User: The target is a thioredoxin family protein from Bacteroidota.

Target sequence: MKKLISLMMVLSMLAGTVLAQEAKDPKKIYNPEANAKEEITKAVEKAKAEGKHVLIQVGGNWCGWCILFHGFINEDPEIKKFIEDNFVFTLLNWSPENKNPELMIKYNNPGRFGFPVFLVLDGNGQLIHTQDSGLLEEGKGYNKGKVMTFFRNWTVKALDTKNIK

Starting binder sequence: GEEEERRRRRRRAAMYDFMLDFMRMARRRGRRAEEDIEDLFEYARDEGIDVEEFYEMLFRAFRRFARARQ

Co-folded model of the target and the binder:
């Protein structure tokens, strides 16, 4: 009952919102035609060679929050350098044109968190973390401290057990 | 022509299938859900799906989702 009412409220709000929709100009960052399996394979190979993990942003060009996150991490020089130093970053498309179903199955249905959602793979291509982007939010955007905490916790160095007694 | 009509039909089928998957994974309600639906509408409109058709697809997907969850 509560969930059905909530869904009906969303549909009612959609009708009003669609008529009053303000203009958006989303940057197109995903390529629905990309061979994501090939792209991820290359990213894993590079990550292994460079001693890094793979960081994957899952989403699509329909997704305003996905475009916002991509801008957020590329417009801040500190964040951009941290990612470049510690990860091989790549995108995984999920859109009406291409839902990449084999990869969504392989990576345990990451869309269960909504979008964007982040996957961390190790240098052998194993999924070691799935990150809900909602935990990185502040207001109508993202919180740098929360974003950087996520990245710091999932570097190769962060997982290193060599100094544990 | 006929090829263009086939392409339009494929886009619409893909959008409806996407809405079904979107409904299954929509665990968040409120502000994020509203913003995601607004974004999806703009995307669909840019792909040539008008507001009445989008709304019909969304309500059809919603009814199917709501019936399955009762």
């Amino acid at each position: 009952m509560k969930k059905l009412i909530s869904l009906m409220m969303v549909l009612s709000m959609l009708a009003g919102t669609v008529l009053a929709q303000e203009a958006k100009d989303p940057k197109k960052i995903y390529n629905p035609e990309a061979n994501a399996k090939e792209e991820i394979t290359k990213a894993v190979e590079k990550a292994k060679a460079e001693g890094k993990h793979v960081l994957i942003q899952v989403g699509g060009n329909w997704c305003g929050w996905c475009i916002l996150f991509h801008g957020f991490i590329n417009e801040d020089p500190e964040i951009k350098k941290f990612i470049e130093d510690n990860f091989v970053f790549t995108l995984l498309n999920w859109s009406p044109e291409n839902k990449n179903p084999e990869l969504m199955i392989k990576y345990n249905n990451p869309g269960r968190f909504g979008f964007p959602v982040f996957l961390v793979l190790d240098g052998n291509g194993q999924l070691i973390h799935t990150q809900d982007s909602g935990l990185l939010e502040e207001g109508k955007g993202y919180n740098k401290g929360k974003v950087m905490t996520f990245f710091r916790n999932w570097t190769v160095k962060a997982l290193d057990t060599k100094n544990i007694k | 022509g006929e090829e263009e009509e086939r392409r339009r039909r494929r886009r619409r089928a893909a959008m409806y299938d996407f809405m079904l998957d979107f409904m299954r994974m929509a665990r968040r309600r409120g502000r994020r859900a509203e913003e995601d639906i607004e974004d999806l509408f703009e995307y669909a409109r840019d792909e040539g799906i008008d507001v009445e058709e989008f709304y019909e697809m969304l309500f059809r997907a919603f009814r199917r989702f709501a019936r399955a969850r009762q």

Model: Every structure and outcome here is computed, with each effect judged by how a prediction model rates the interface and nothing measured in a lab.

User: What does Arg28His+Asp39Asn do to the starting binder?

Model: It ranks worse, so the starting design remains the template. In helix 2, Asp39 hydrogen-bonds to the backbone of target Gly64, whereas Asn39 only grazes it and the binder shifts. His28, in helix 1, merely brushes target Arg112. The lost bond may be the cost, though this pair cannot establish that.

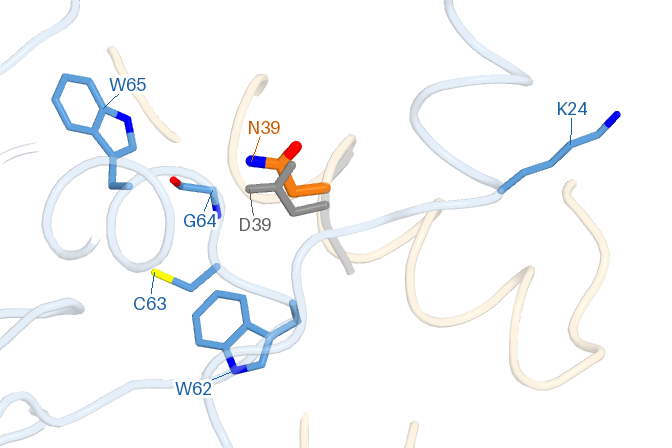
Asp39Asn near target Trp62, Gly64 and Trp65, with the old side chain gray, the new one orange and target residues blue. Throughout, dashed lines are the polar contacts of just the one model drawn; a bond that most other predictions lack is treated as absent in the text.

User: How about Arg28Glu+Glu34Asp+Leu40Thr?

Model: Predicted affinity decreases sharply, and no reliable binding arrangement emerges. Binder Arg28 and Glu34 have no stable contacts to lose, and Leu40 only skims target Trp62. Aspartate and threonine favor helices less than the residues they replace, so helix 2 may suffer.

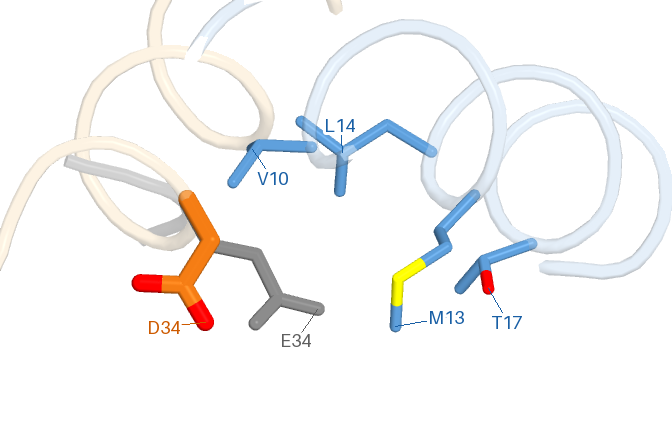
Glu34Asp beside target Val10, Met13, Leu14 and Thr17.

User: And Arg28His alone?

Model: It is predicted to be harmless, but brings no gain and is not kept. Neither side chain holds a lasting contact, although the binder shifts. That points to Asp39Asn as the likely liability in the first mutant.

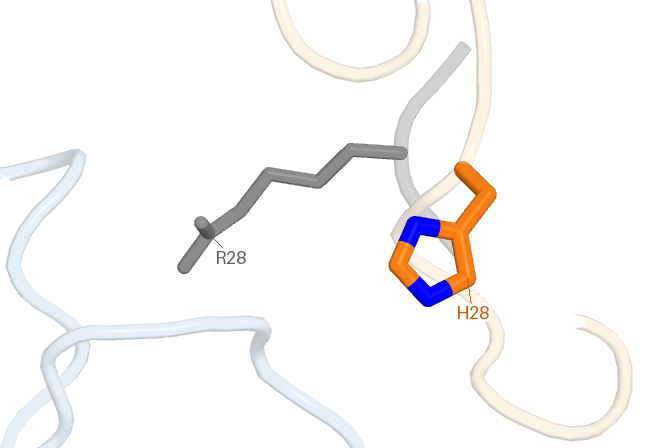
Arg28His, with the old binder overlaid on the new pose and no target residue near enough to draw.

User: What happens with Arg32Met?

Model: This mutant is expected to be a weaker binder. From the loop after helix 1, Arg32 lies against target Trp65, hydrogen-bonds to the Phe115 backbone and forms a salt bridge with Glu137. Methionine keeps none of these, suggesting that the site needs arginine's charged, hydrogen-bonding tip as well as its length.

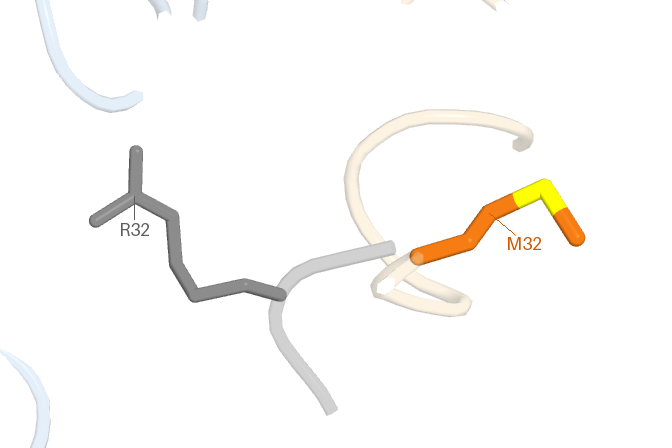
Arg32Met, with the old binder overlaid on the new pose and no target residue within drawing range.

User: What about Asp17Pro+Asp36Arg?

Model: It is far inferior by the score. Arg36, in helix 2, gains packing and a backbone hydrogen bond at target Phe115, while Pro17, like the aspartate, hardly reaches target Lys99. Binder Tyr43 stops packing against target Glu97, though binder Arg11 now pairs with it. Proline may distort helix 1 enough to outweigh the new contacts, but neither change is isolated.

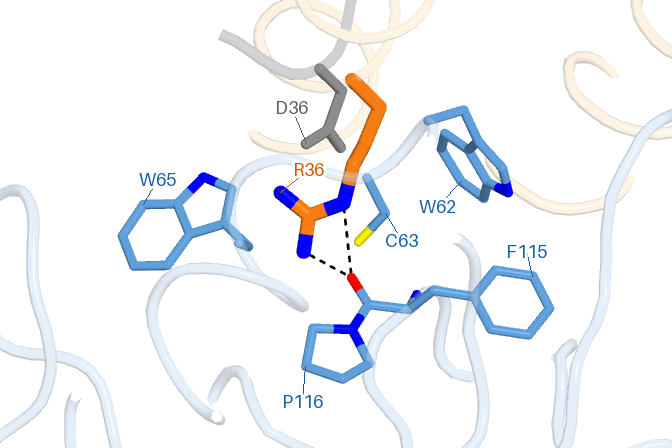
Asp36Arg among target Trp62, Trp65, Phe115 and Pro116.

User: How does Ala14Leu+Arg28His fare?

Model: It ranks about level, and the template stays. Binder Leu14, in helix 1, only grazes target Pro96, as alanine does, and His28 just brushes target Arg112. Binder Met25 loses its contact with target Gly111, apparently at little cost.

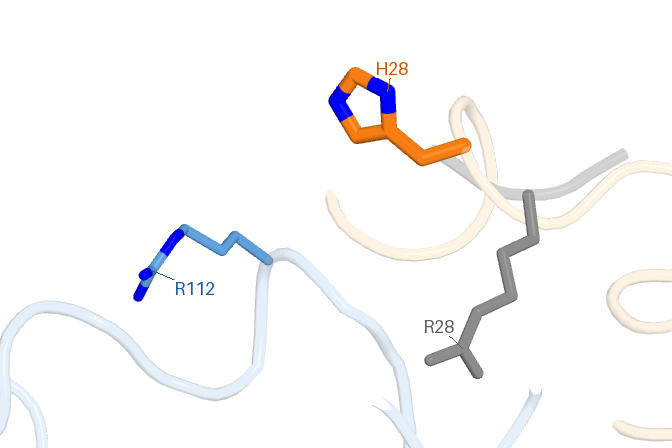
Arg28His near target Arg112, with the old binder overlaid on the new pose.

User: What does Tyr55Glu do?

Model: Predicted affinity is essentially unchanged, so it is not adopted. Tyr55, in helix 3, rests on target Leu14 and Ala15, while Glu55 meets target Leu11 instead. Binder Leu58 and Phe59 pick up target Val10 and Leu7, which may compensate for the missing ring.

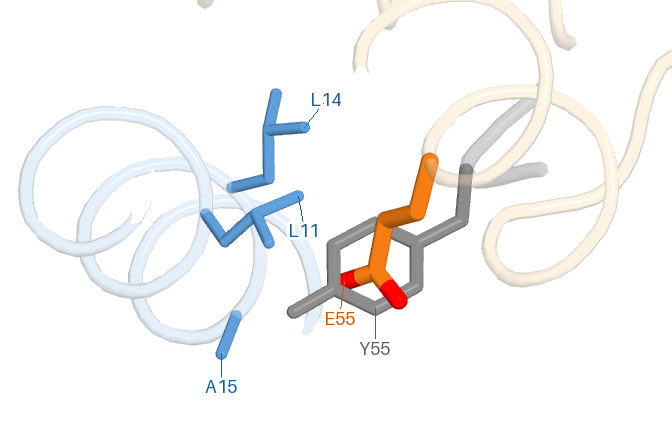
Tyr55Glu beside target Leu11, Leu14 and Ala15.

User: And Phe22Ile+Ile37Pro+Glu38Tyr?

Model: This ranks much worse, with no dependable placement on the target. In the template, Phe22 of helix 1 contacts target Trp62, while Ile37 and Glu38 of helix 2 contact target Leu14 and Gln21. Proline could disrupt helix 2, but any of the three changes may contribute.

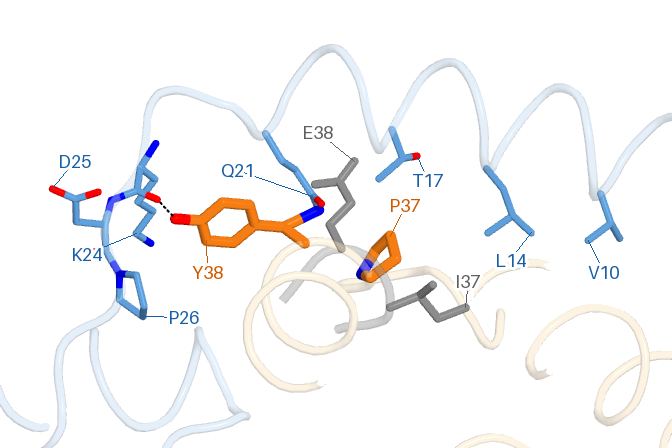
Glu38Tyr and Ile37Pro near target Leu14, Thr17 and Gln21.

User: What about Phe18Trp+Phe41His?

Model: The pair is predicted to be very harmful. In helix 1, Trp18 keeps phenylalanine's partners, target Trp62, Trp94, Ser95, Pro96 and Lys99. In helix 2, the more polar His41 lets go of target Val18, and the binder moves. Either lost hydrophobic packing or crowding by the larger tryptophan could be responsible.

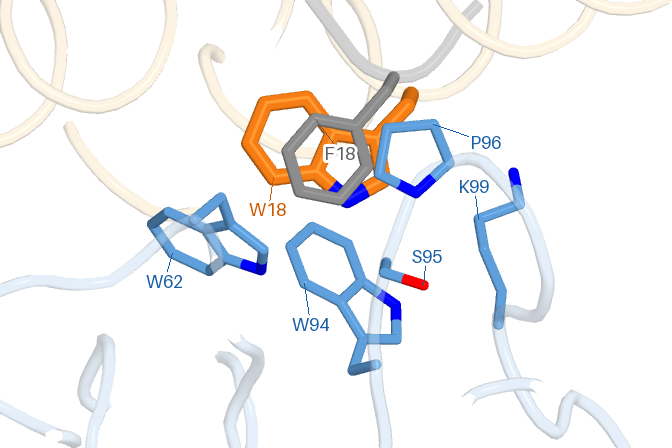
Phe18Trp among target Trp62, Trp94, Ser95, Pro96 and Lys99.

User: How does Phe59Tyr compare?

Model: It is about equal by the score and is not kept. The added hydroxyl makes this helix 3 side chain more polar, and its contact with target Leu11 disappears as the binder shifts. That contact therefore seems dispensable.

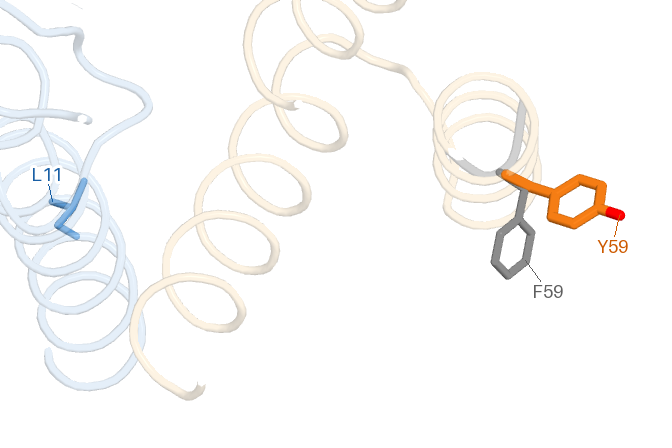
Phe59Tyr near target Leu11.

User: What comes of Met25Ile+Asp39Asn+Arg69Leu?

Model: Predicted affinity decreases. Ile25, in helix 1, preserves methionine's packing against target Trp94, Gly111 and Phe115, and position 69 in helix 3 stays clear of the target. Asn39 again gives up the hydrogen bond to target Gly64, making it the leading suspect. Aspartate's charged carboxylate is probably the better acceptor there.

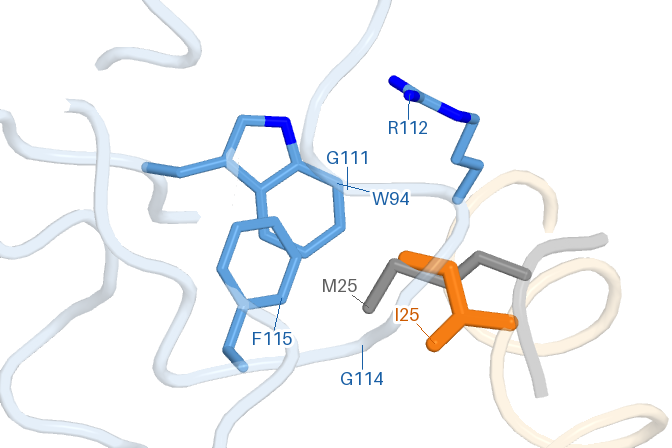
Met25Ile beside target Trp94, Gly111 and Phe115.

User: And Glu42Tyr+Tyr43Ile?

Model: This is expected to be a much weaker binder, and its position on the target is uncertain. In helix 2, Glu42 hydrogen-bonds to target Gln21, while Tyr43 spans target Asn61, Trp62, Pro96 and Glu97 and hydrogen-bonds to the last. Isoleucine has neither that reach nor a hydroxyl, a plausible cause, although Tyr42 may share the blame.

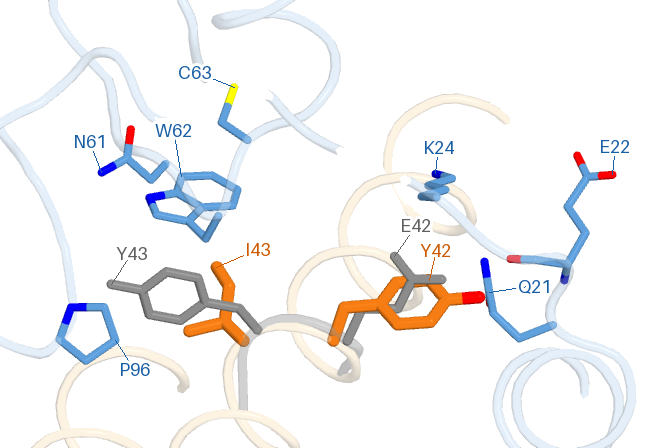
Tyr43Ile and Glu42Tyr near target Gln21, Asn61, Trp62 and Pro96, with the mutant overlaid on the earlier pose.

User: What does Glu38Lys do?

Model: It is predicted to be neutral, leaving the template as it is. Lys38 retains the contact with target Gln21 and adds Thr17. Both are uncharged and polar, which may be why a long side chain of either charge fits.

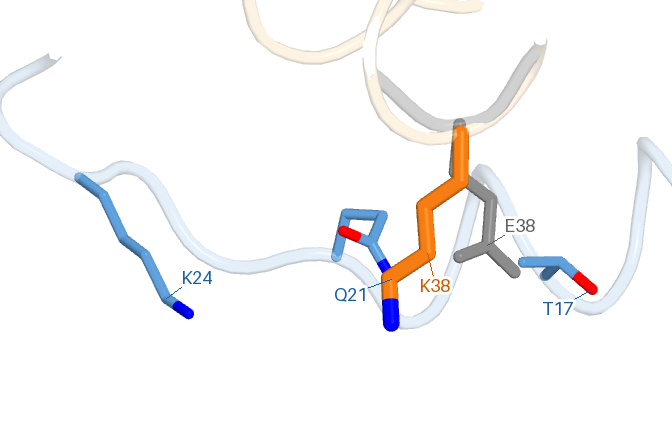
Glu38Lys beside target Thr17, Gln21 and Lys24.

User: How about Asp17Lys+Arg27Glu?

Model: It ranks far worse, and the model cannot place the binder with confidence. Both changes reverse charges in helix 1. Lys17 might repel target Lys99, which Asp17 only skims, and Arg27 has no regular partner, so the contacts explain little of so large a drop.

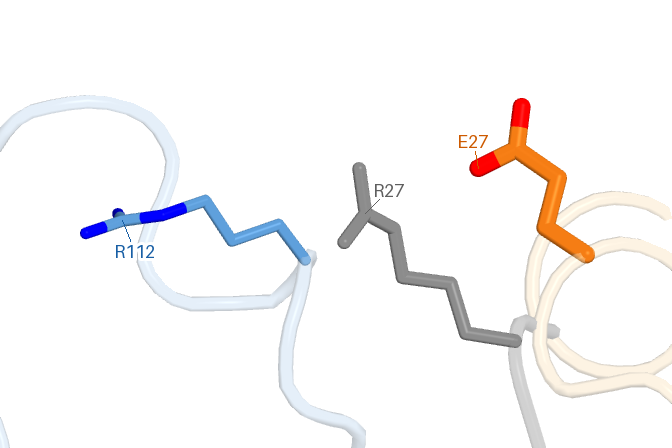
Arg27Glu near target Arg112, with the mutant overlaid on the earlier pose.

User: What happens with Phe22Met+Met25Ile+Arg28His?

Model: This mutant is superior by the score and becomes the template. Position 22 trades target Trp62 for Trp94, Ile25 keeps target Trp94 and Gly111 but leaves Phe115, and His28 now rests against target Arg112. Binder Phe41 also gains target Leu14. Since Arg28His alone is neutral, flexible methionine and branched isoleucine may help reseat helix 1, but the credit belongs to the set.

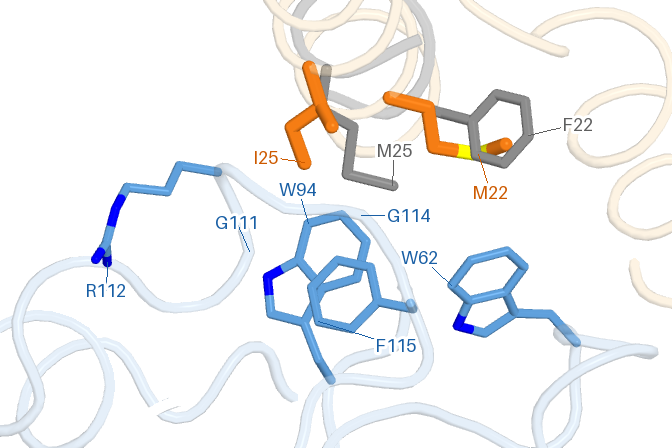
Met25Ile and Phe22Met near target Trp62, Trp94, Gly111 and Phe115.

User: From there, what about Asp21Tyr+Arg32Glu?

Model: Predicted affinity decreases steeply, with no trustworthy bound arrangement. The changes remove two salt bridges, from Asp21 in helix 1 to target Lys99 and from Arg32 to target Glu137. Glu32 would also bring a negative charge toward that glutamate. This fits the Arg32Met result, though the share due to Tyr21 is unknown.

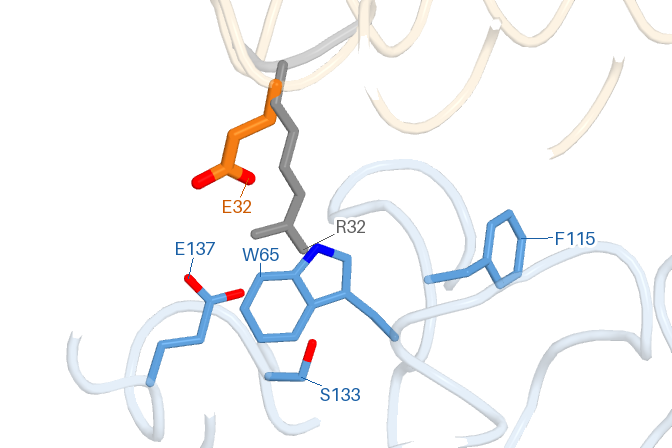
Arg32Glu beside target Trp65, Phe115 and Glu137.

User: And Ala14Leu+Leu40Ile+Phe59Gly?

Model: The combination is predicted to be strongly harmful. Binder Leu14 now packs against target Pro96, but Ile40 loses leucine's light touch on target Trp62 and Pro96. The binder shifts, parting its Phe18 from target Lys99 and its Asp36 from target Trp62. Position 59 has no firm target contact before or after, so glycine may act by loosening helix 3.

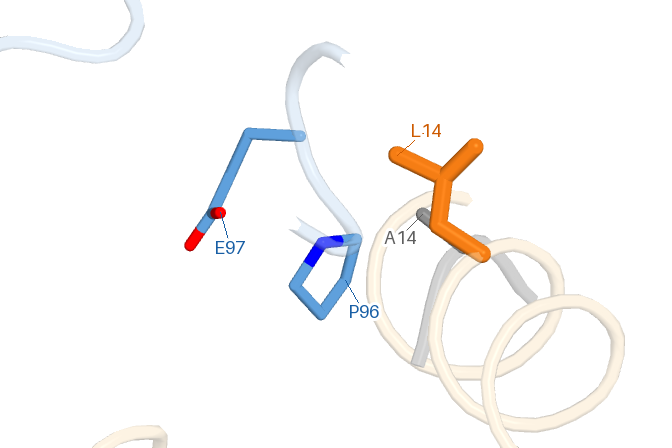
Ala14Leu near target Pro96 and Glu97.

User: What does Ala14Leu+Met19Leu do?

Model: It is expected to be a stronger binder, and both changes enter the template. The contacts do not show why: binder Leu14 only grazes target Pro96, position 19 stays off the target, and binder Ile37 and Glu42 lose target Val10 and Lys24. The leucines might steady helix 1 or the binder's core.

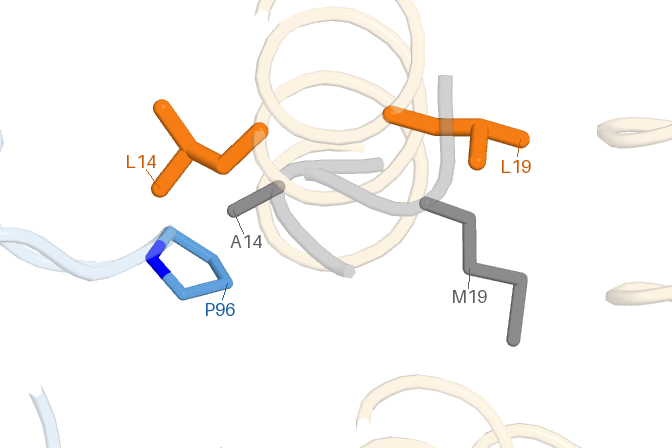
Ala14Leu and Met19Leu, with target Pro96.

User: What about Arg29Thr?

Model: It ranks better and is carried forward. In the template, Arg29 of helix 1 packs against target Phe113, hydrogen-bonds to its backbone and forms a salt bridge with target Asp132. Threonine keeps only the packing, yet binder Arg32 regains its hydrogen bond to the backbone of target Phe115. The smaller side chain may let the adjoining loop settle more favorably.

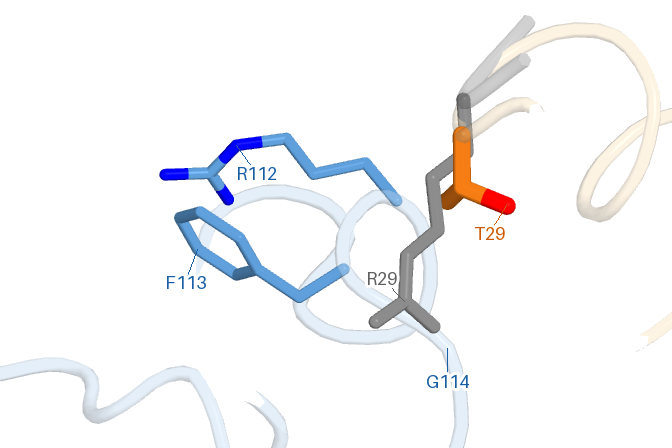
Arg29Thr near target Arg112, Phe113 and Gly114, with the old binder overlaid on the new pose.

User: Which design is best overall?

Model: The one carrying Ala14Leu+Met19Leu+Phe22Met+Met25Ile+Arg28His+Arg29Thr. It ranks far better than the start, and its interface is predicted with confidence.

Final sequence: GEEEERRRRRRRALMYDFLLDMMRIARHTGRRAEEDIEDLFEYARDEGIDVEEFYEMLFRAFRRFARARQ

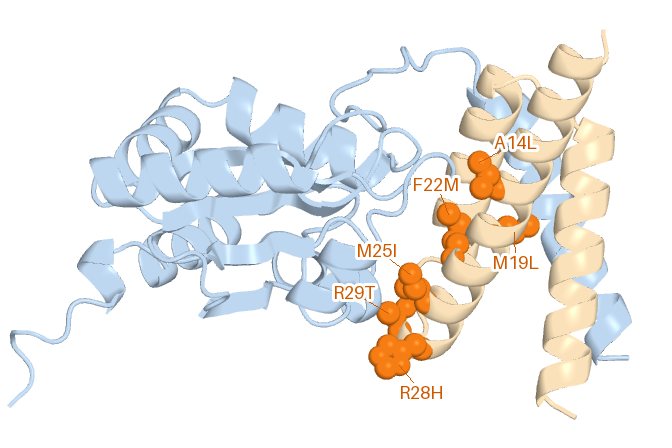
The final complex, with the target pale blue, the binder pale orange and side chains that differ from the start as orange spheres.

User: What does this target want from a binder?

Model: The predictions favor hydrophobic side chains over target Trp62, Trp94 and Pro96, supplied by binder Met15, Phe18, Met22 and Ile25, with Met22 back on Trp62 in the final model. Binder Tyr43 adds a ring there and a hydrogen bond to target Glu97, while Phe41 covers target Val18. Beside target Arg112 and Phe113, the predictions favor binder His28 and Thr29 over the original arginines, though histidine brings no gain alone.

Around that patch they favor matched polar groups: binder Arg32 for target Glu137 and the Phe115 backbone, Asp39 for the target Gly64 backbone, and Asp21 for target Lys99. The evidence is most direct for Arg32. Binder positions 38, 55 and 59 tolerate the single changes tried.

The predictions argue against removing those charges, replacing the rings at 41 and 43, or putting proline or glycine into the helices, although most of these warnings come from combined changes. Extra contacts alone do not ensure higher predicted affinity.